The target is a Suppressor of fused domain protein from Nonomuraea, or possibly one domain of it.

Target sequence: MHGKIEAALEKVYGEAQPWGDLAGGAIRGYAAGLPLPHWHLITIGTGQGYELSLRVARGPADAAPPDWCVALLLDLREQPLAPGRLMRMHPRGSLTALALTVDPEFDVLDTLTFLQVAALTEAEYERARTGHVIPTLWRIGQDVPLHIIDPAQR

The starting binder is a 91-residue miniprotein: MSIEILLRQFRKNFKLLIQMVIESNDEKEAEKYVDEYFEFLEEEIKKVKLSEEERAKVQAKIQKDLQILEKEMLKKKKKEEKKEKKEEEEF

Predicted complex (target, then binder):
């Protein structure tokens, strides 16, 4: 059932065309410009009651979303999804882990929740793991707009 | 930190809190999440100078959020009571 996913995407992006489909249609990518240029990747049908979202910095020379982001989303969709879940990921700069937060641009919580990958440093991961996931995400969110992942900046 | 940043973080992270409460294993775990959230939130609010109007807006949001949480905690308590009753019937 992808109708609710399409409706949510239309509400966020309206008439804007996606950059394209990835992973055989399992992931849709948008080249978003606000608040900073980034790729916004969304899963199309995880089958778990949540979709995944990931935002990663987009440079002016970048022609496509990074392969590692697509690979990460494909791996995550095979694991149990839960809000606030912490996981290690293959390191990207100082970012060694992630938390599943809520993507704030999708306001339709009654029908479908989009869990956004928020990348964490080792210190942030340890802080979150001791039961402090929301304070950790809150502090990151003050300085990292929309939790856009940028290994070069963190 | 500006009031706009505070409210943006407040709205986003409350949505996360609600989802964590819904998915928690029991009322005790949910209460831990809720207590930690509001203890943290109280400290963050102290860092921001708020006008009388802004303070009222924040307080109204807190009261609305508490009402939502009370409903979710009640649902979790009832679910636990039903589970305990069912387990007793199996033994």
């Amino acid at each position: 059932m992808h109708g609710k996913i399409e409706a949510a995407l239309e509400k966020v992006y309206g008439e804007a065309q996606p950059w394209g489909d990835l992973a055989g249609g399992a992931i849709r990518g948008y080249a978003a410009g606000l608040p900073l240029p980034h790729w916004h990747l969304i899963t199309i049908g995880t089958g778990q009651g949540y979709e995944l979202s990931l935002r990663v910095a987009r440079g002016p020379a970048d022609a496509a979303p990074p392969d590692w982001c697509v690979a990460l989303l494909l791996d995550l969709r095979e694991q149990p999804l839960a809000p606030g879940r912490l996981m290690r990921m293959h390191p990207r700069g100082s970012l060694t882990a992630l938390a599943l937060t809520v993507d704030p641009e999708f306001d339709v919580l009654d029908t479908l929740t989009f869990l956004q990958v928020a990348a964490l440093t080792e210190a942030e991961y340890e802080r979150a793991r001791t039961g402090h996931v929301i304070p950790t995400l809150w502090r990151i969110g003050q300085d990292v707009p929309l939790h856009i992942i940028d290994p070069a900046q963190r | 930190m500006s009031i706009e940043i505070l409210l943006r973080q407040f709205r986003k992270n409350f949505k996360l809190l609600i989802q964590m409460v819904i998915e928690s294993n029991d009322e005790k775990e949910a209460e831990k999440y809720v207590d930690e959230y509001f203890e943290f939130l109280e400290e963050e609010i102290k860092k921001v100078k708020l006008s009388e109007e802004e303070r009222a807006k924040v307080q109204a949001k807190i009261q609305k959020d508490l009402q939502i949480l009370e409903k979710e905690m009640l649902k979790k308590k009832k679910k636990e009571e039903k589970k305990e009753k069912k387990e007793e019937e199996e033994f």

The site combines a helical stretch of the target, around I134 to Q142, with neighbouring strands and loops that carry P83, T101 and P104. The binder meets it with its first two helices. Below, residues numbered up to 44 are the binder's, and higher numbers are the target's. All structures and effects on binding come from computer prediction, not laboratory measurement. Each variant is compared with the template, the best design so far.

In the binder's first helix, K12 touches the target's T101 and P104 and hydrogen bonds to H147. In the second, F40 rests against P135 and W138. Would you expect K12I+F40Y to destabilise the complex? Yes, it is likely destabilised, and badly. I12 keeps only P104, while Y40 keeps both neighbours. The lost hydrogen bond or the added hydroxyl could be responsible.

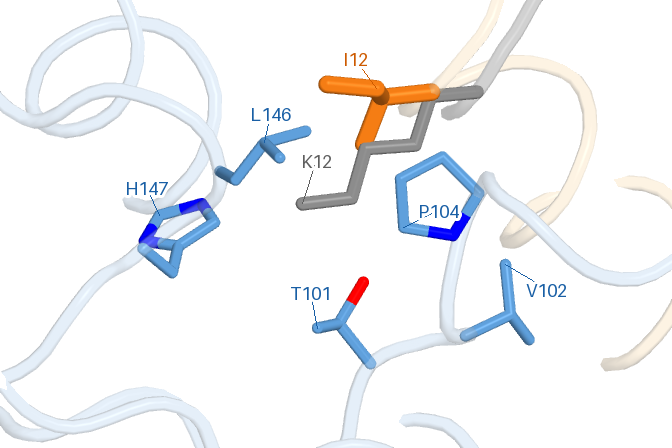
K12I beside the target's T101, P104 and H147, with the old side chain gray, the new one orange and target residues blue. Each close-up shows one of several predicted models, with close polar atoms joined by dashes; the text counts only contacts that most of the models share.

Would F40L alone, replacing that ring against P135 and W138, help or hurt the interaction? It is predicted to help, and this variant becomes the template. L40 touches the same pair, while K15 gains hydrogen bonds to the target's backbone and L16 reaches L137. A smaller, non-aromatic hydrophobic side chain may let the helices settle more comfortably.

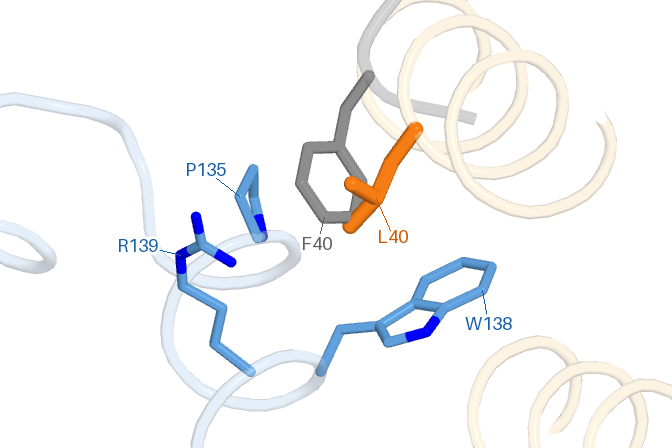
F40L with the target's P135, W138 and R139.

Would L40Y, at the leucine now lying against P135 and W138, be a step backward? Yes, predicted binding worsens sharply, and the binder cannot be placed reliably on the target. A rigid ring with a polar tip probably suits this spot poorly, which may also explain the loss with K12I+F40Y.

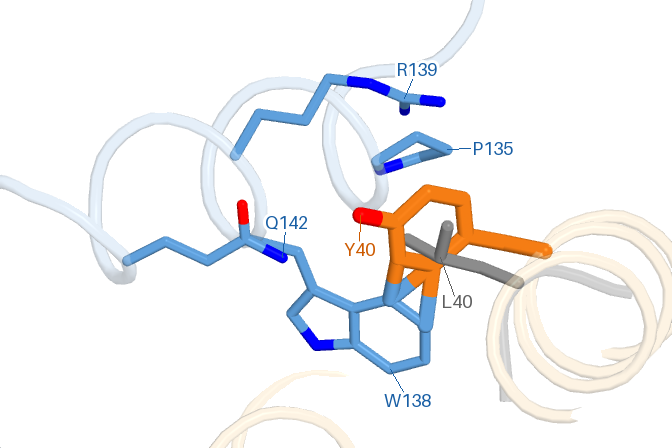
L40Y with the target's P135, W138, R139 and Q142.

N13, in the first helix, contacts the target's W138, which L41 in the second only grazes. What is your verdict on N13H+L41V: tighter, looser or the same binding? Looser, by prediction. H13 touches I134, L137 and W138 and hydrogen bonds to the W138 backbone, while V41 has no lasting hold on the target. The added contacts bring no net gain, and either mutation could be at fault.

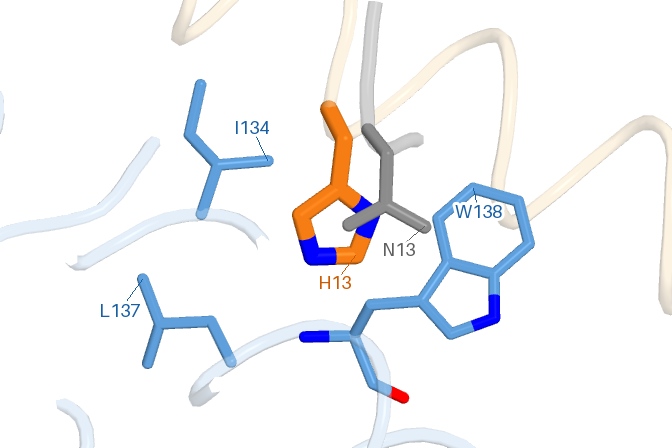
N13H with the target's I134, L137 and W138.

Y33, in the second helix, leans on the target's I134. Could you say whether N13H+Y33A, which also replaces the asparagine beside W138, is favourable for binding? No, it is predicted to be strongly unfavourable. H13 again reaches I134, L137 and W138, but A33 loses touch with the target. Histidine may crowd the interface and alanine may leave a gap, though neither is tested alone.

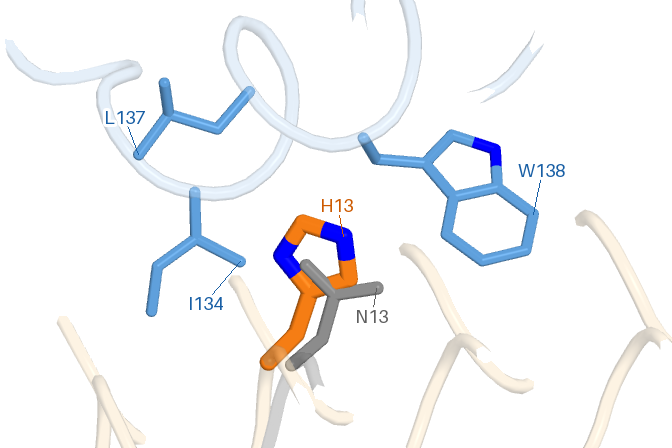
N13H with the target's I134, L137 and W138.

E36, in the second helix, brushes the target's H132, I134 and P135. Would you expect E36Q to destabilise the complex? No, stability likely stays the same, and the template keeps E36. The glutamine touches P135 and hydrogen bonds to the G131 backbone. Such a bond at the rim may be worth little because water competes for it.

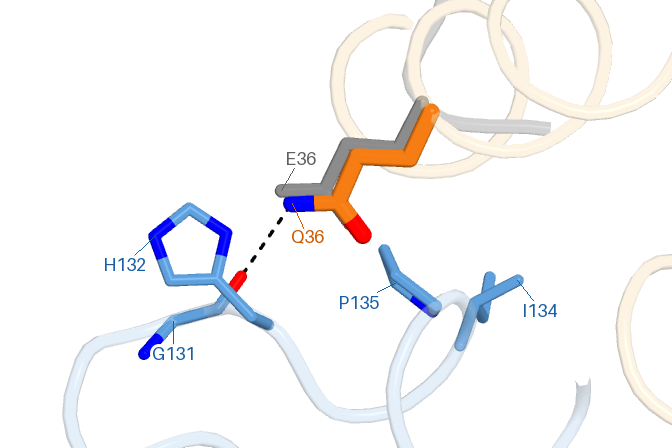
E36Q with the target's G131, H132, I134 and P135.

E23, in the first helix, sits against the target's P83. Would E23R help or hurt? It is predicted to hurt a great deal. R23 still touches P83, so that contact does not explain the loss. Reversing the charge may be the problem.

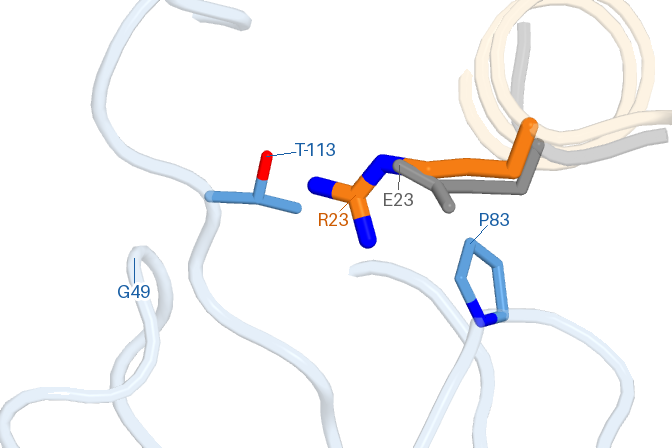
E23R with the target's G49, P83 and T113.

F10, in the first helix, touches the target's W138, and Y33 touches I134. Would F10V+Y33L be a step backward? No, the prediction is more like standing still, and the template is unchanged. V10 only skims W138 and L33 has no consistent target contact, while Q9 picks up contacts with W138 and G141. Neither aromatic ring seems essential.

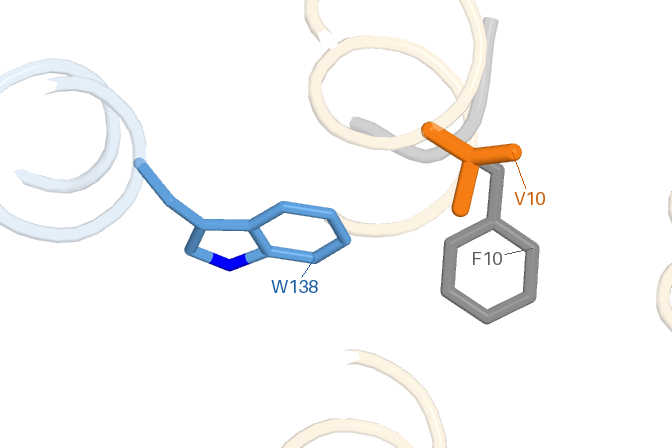
F10V with the target's W138.

Does N13T, at the asparagine against W138, give tighter, looser or the same binding? About the same is predicted, so N13 stays. T13 meets I134 and W138 only lightly. A small polar residue seems sufficient here.

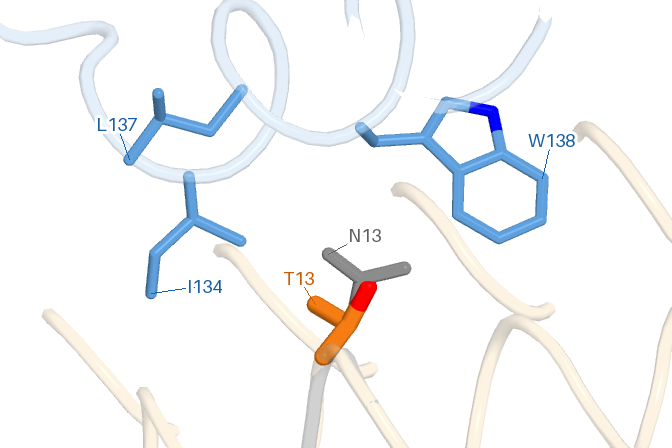
N13T with the target's I134, L137 and W138.

E44, in the second helix, lies along the target's W138 and hydrogen bonds to Q142. Might E44R be a favourable change? No, it is computed to be very unfavourable. R44 still bonds to Q142 but leaves W138. A positive charge may also be unwelcome near the target's R139.

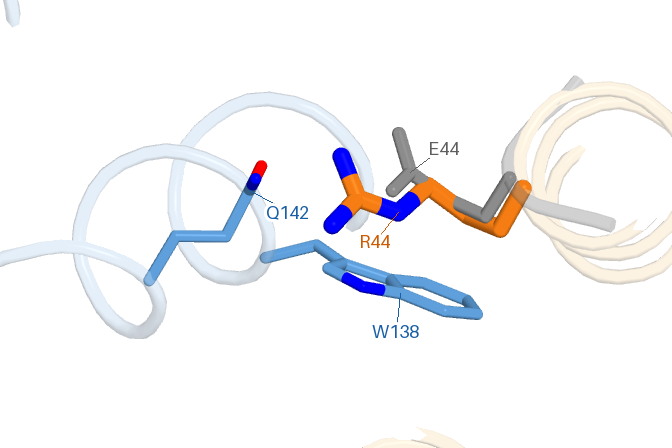
E44R with the target's W138 and Q142.

E36 makes only light contact with H132, I134 and P135, as L41 does with W138. Would you expect E36Q+L41F to destabilise the complex? No, stability is likely unchanged, and neither mutation is carried forward. Q36 remains marginal, and F41 forms no persistent target contact, so its extra bulk seems to go unused. E44's hydrogen bond to Q142 also disappears, with no evident net cost.

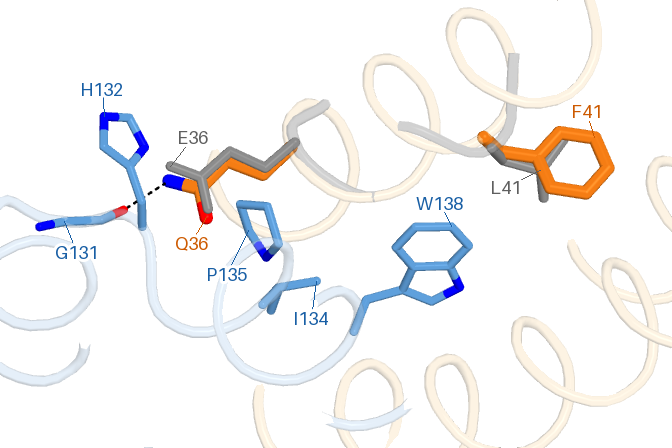
E36Q+L41F with the target's G131, H132, I134, P135 and W138.

Would E23S, shortening the glutamate beside P83, help or hurt? It is predicted to hurt, though less than arginine. S23 also keeps the P83 contact. Removing the negative charge costs something and reversing it costs more, which suggests an electrostatic preference, although E23 shows no salt bridge.

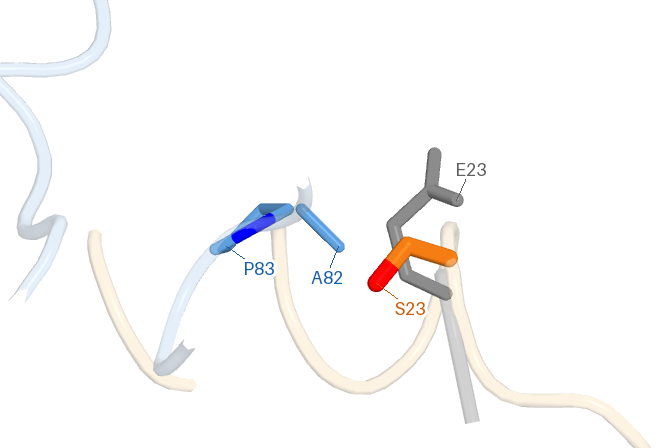
E23S with the target's A82 and P83.

Would E44Y, at the glutamate that touches W138 and bonds to Q142, be a step backward? Yes, modelled binding worsens greatly. Y44 touches both residues but makes no hydrogen bond. Since arginine keeps that bond and also fares badly, glutamate's charge or size probably matters more than the bond alone.

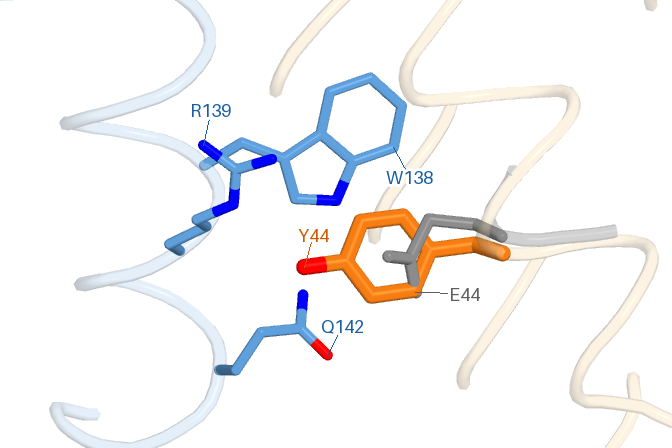
E44Y with the target's W138, R139 and Q142.

In the first helix, L16 contacts the target's T101 and L137, and M20 covers P83, G84, V133 and I134. What is your verdict on L16M+M20P: tighter, looser or the same? Far looser in the prediction, with no trustworthy bound arrangement. Proline lacks the backbone NH that a helix needs and would remove a broad hydrophobic contact. It is the natural suspect, but L16M is not tested separately.

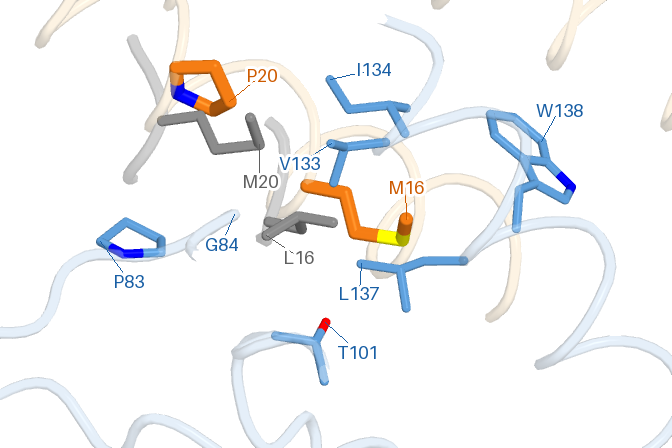
L16M+M20P laid onto the template's pose, with the target's P83, G84, T101, I134 and L137.

On the same helix, K15 touches the target's P104 and hydrogen bonds to the backbone of P104 and F106. Q19 touches P83, V102 and T113, with a hydrogen bond to T113. Could you say whether K15R+Q19H favours binding? No, a large loss is predicted. R15 keeps the P104 bond and touches V108 but drops F106, while H19 keeps its neighbours without the T113 bond. Either lost bond could contribute.

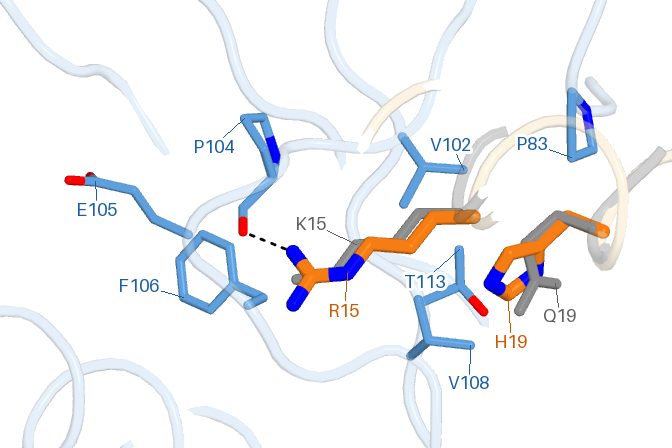
K15R+Q19H with the target's P83, V102, P104, F106, V108 and T113.

Would you expect Q19K, at that glutamine beside P83, V102 and T113, to destabilise the complex? Yes, it is likely destabilised. K19 keeps those contacts and the T113 bond, and adds a hydrogen bond to the V108 backbone. The contacts do not account for the decline, but partly burying a charge might.

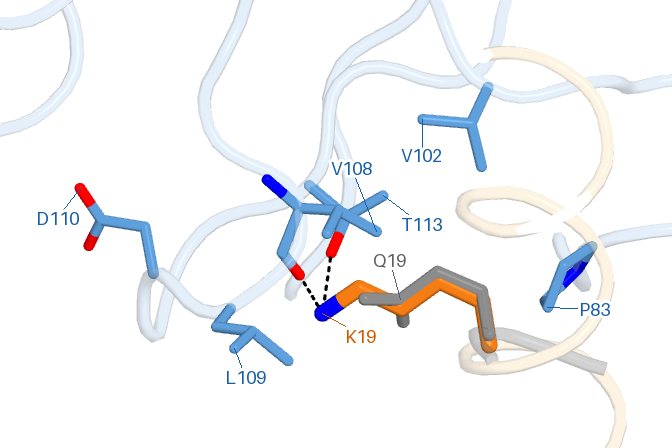
Q19K with the target's P83, V102, V108 and T113.

E36 sits loosely by H132, I134 and P135, and L40 rests against P135 and W138. Would E36Q+L40M help or hurt? The pair is predicted to help, and it becomes the template. Q36 touches P135 and bonds to the G131 backbone, while M40 keeps leucine's partners and extends to R139. Because E36Q alone is neutral, the gain probably comes from methionine's flexible reach, though the two could cooperate.

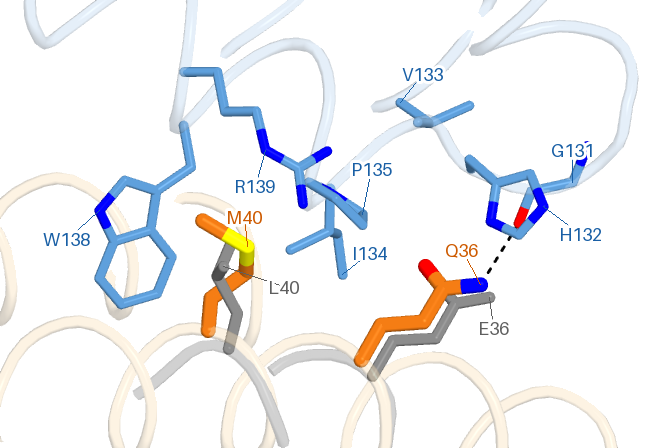
E36Q+L40M with the target's G131, P135, W138 and R139.

This variant is the best overall, differing from the start by E36Q+F40M. Its interface is predicted with confidence and includes a salt bridge from the binder's E43 to the target's R139.

Final sequence: MSIEILLRQFRKNFKLLIQMVIESNDEKEAEKYVDQYFEMLEEEIKKVKLSEEERAKVQAKIQKDLQILEKEMLKKKKKEEKKEKKEEEEF

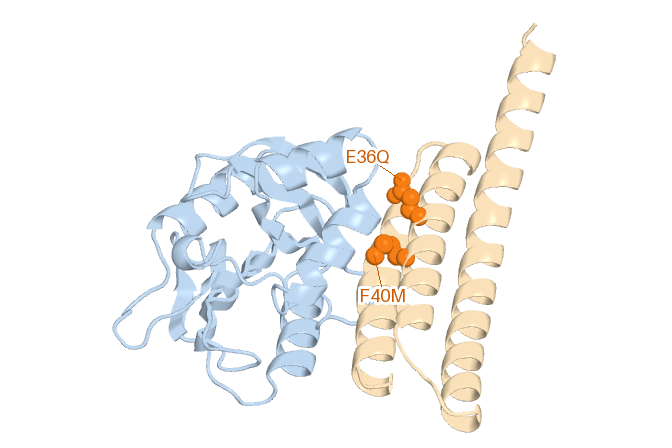
The final complex, with the target pale blue, the binder pale orange and the side chains that differ from the start as orange spheres.

For this target, the predictions favor a binder that surrounds W138 and offers a flexible, non-aromatic hydrophobic side chain at position 40, with methionine apparently best and leucine next. They favor glutamate at 23 and 44, lysine at 15 for the target's loop backbone, and neutral glutamine at 19. L16 and M20 supply the hydrophobic contacts across T101, L137, P83 and I134, and are best kept within an unbroken helix. Position 13 appears to suit a small polar residue, while 10, 33, 36 and 41 tolerate some substitutions.

The predictions argue against tyrosine at 40 or 44, arginine at 23 or 44, serine at 23 and lysine at 19. Histidine at 13 and proline at 20 are also suspect, though each appears only alongside another mutation. Extra contacts or hydrogen bonds do not by themselves promise tighter predicted binding.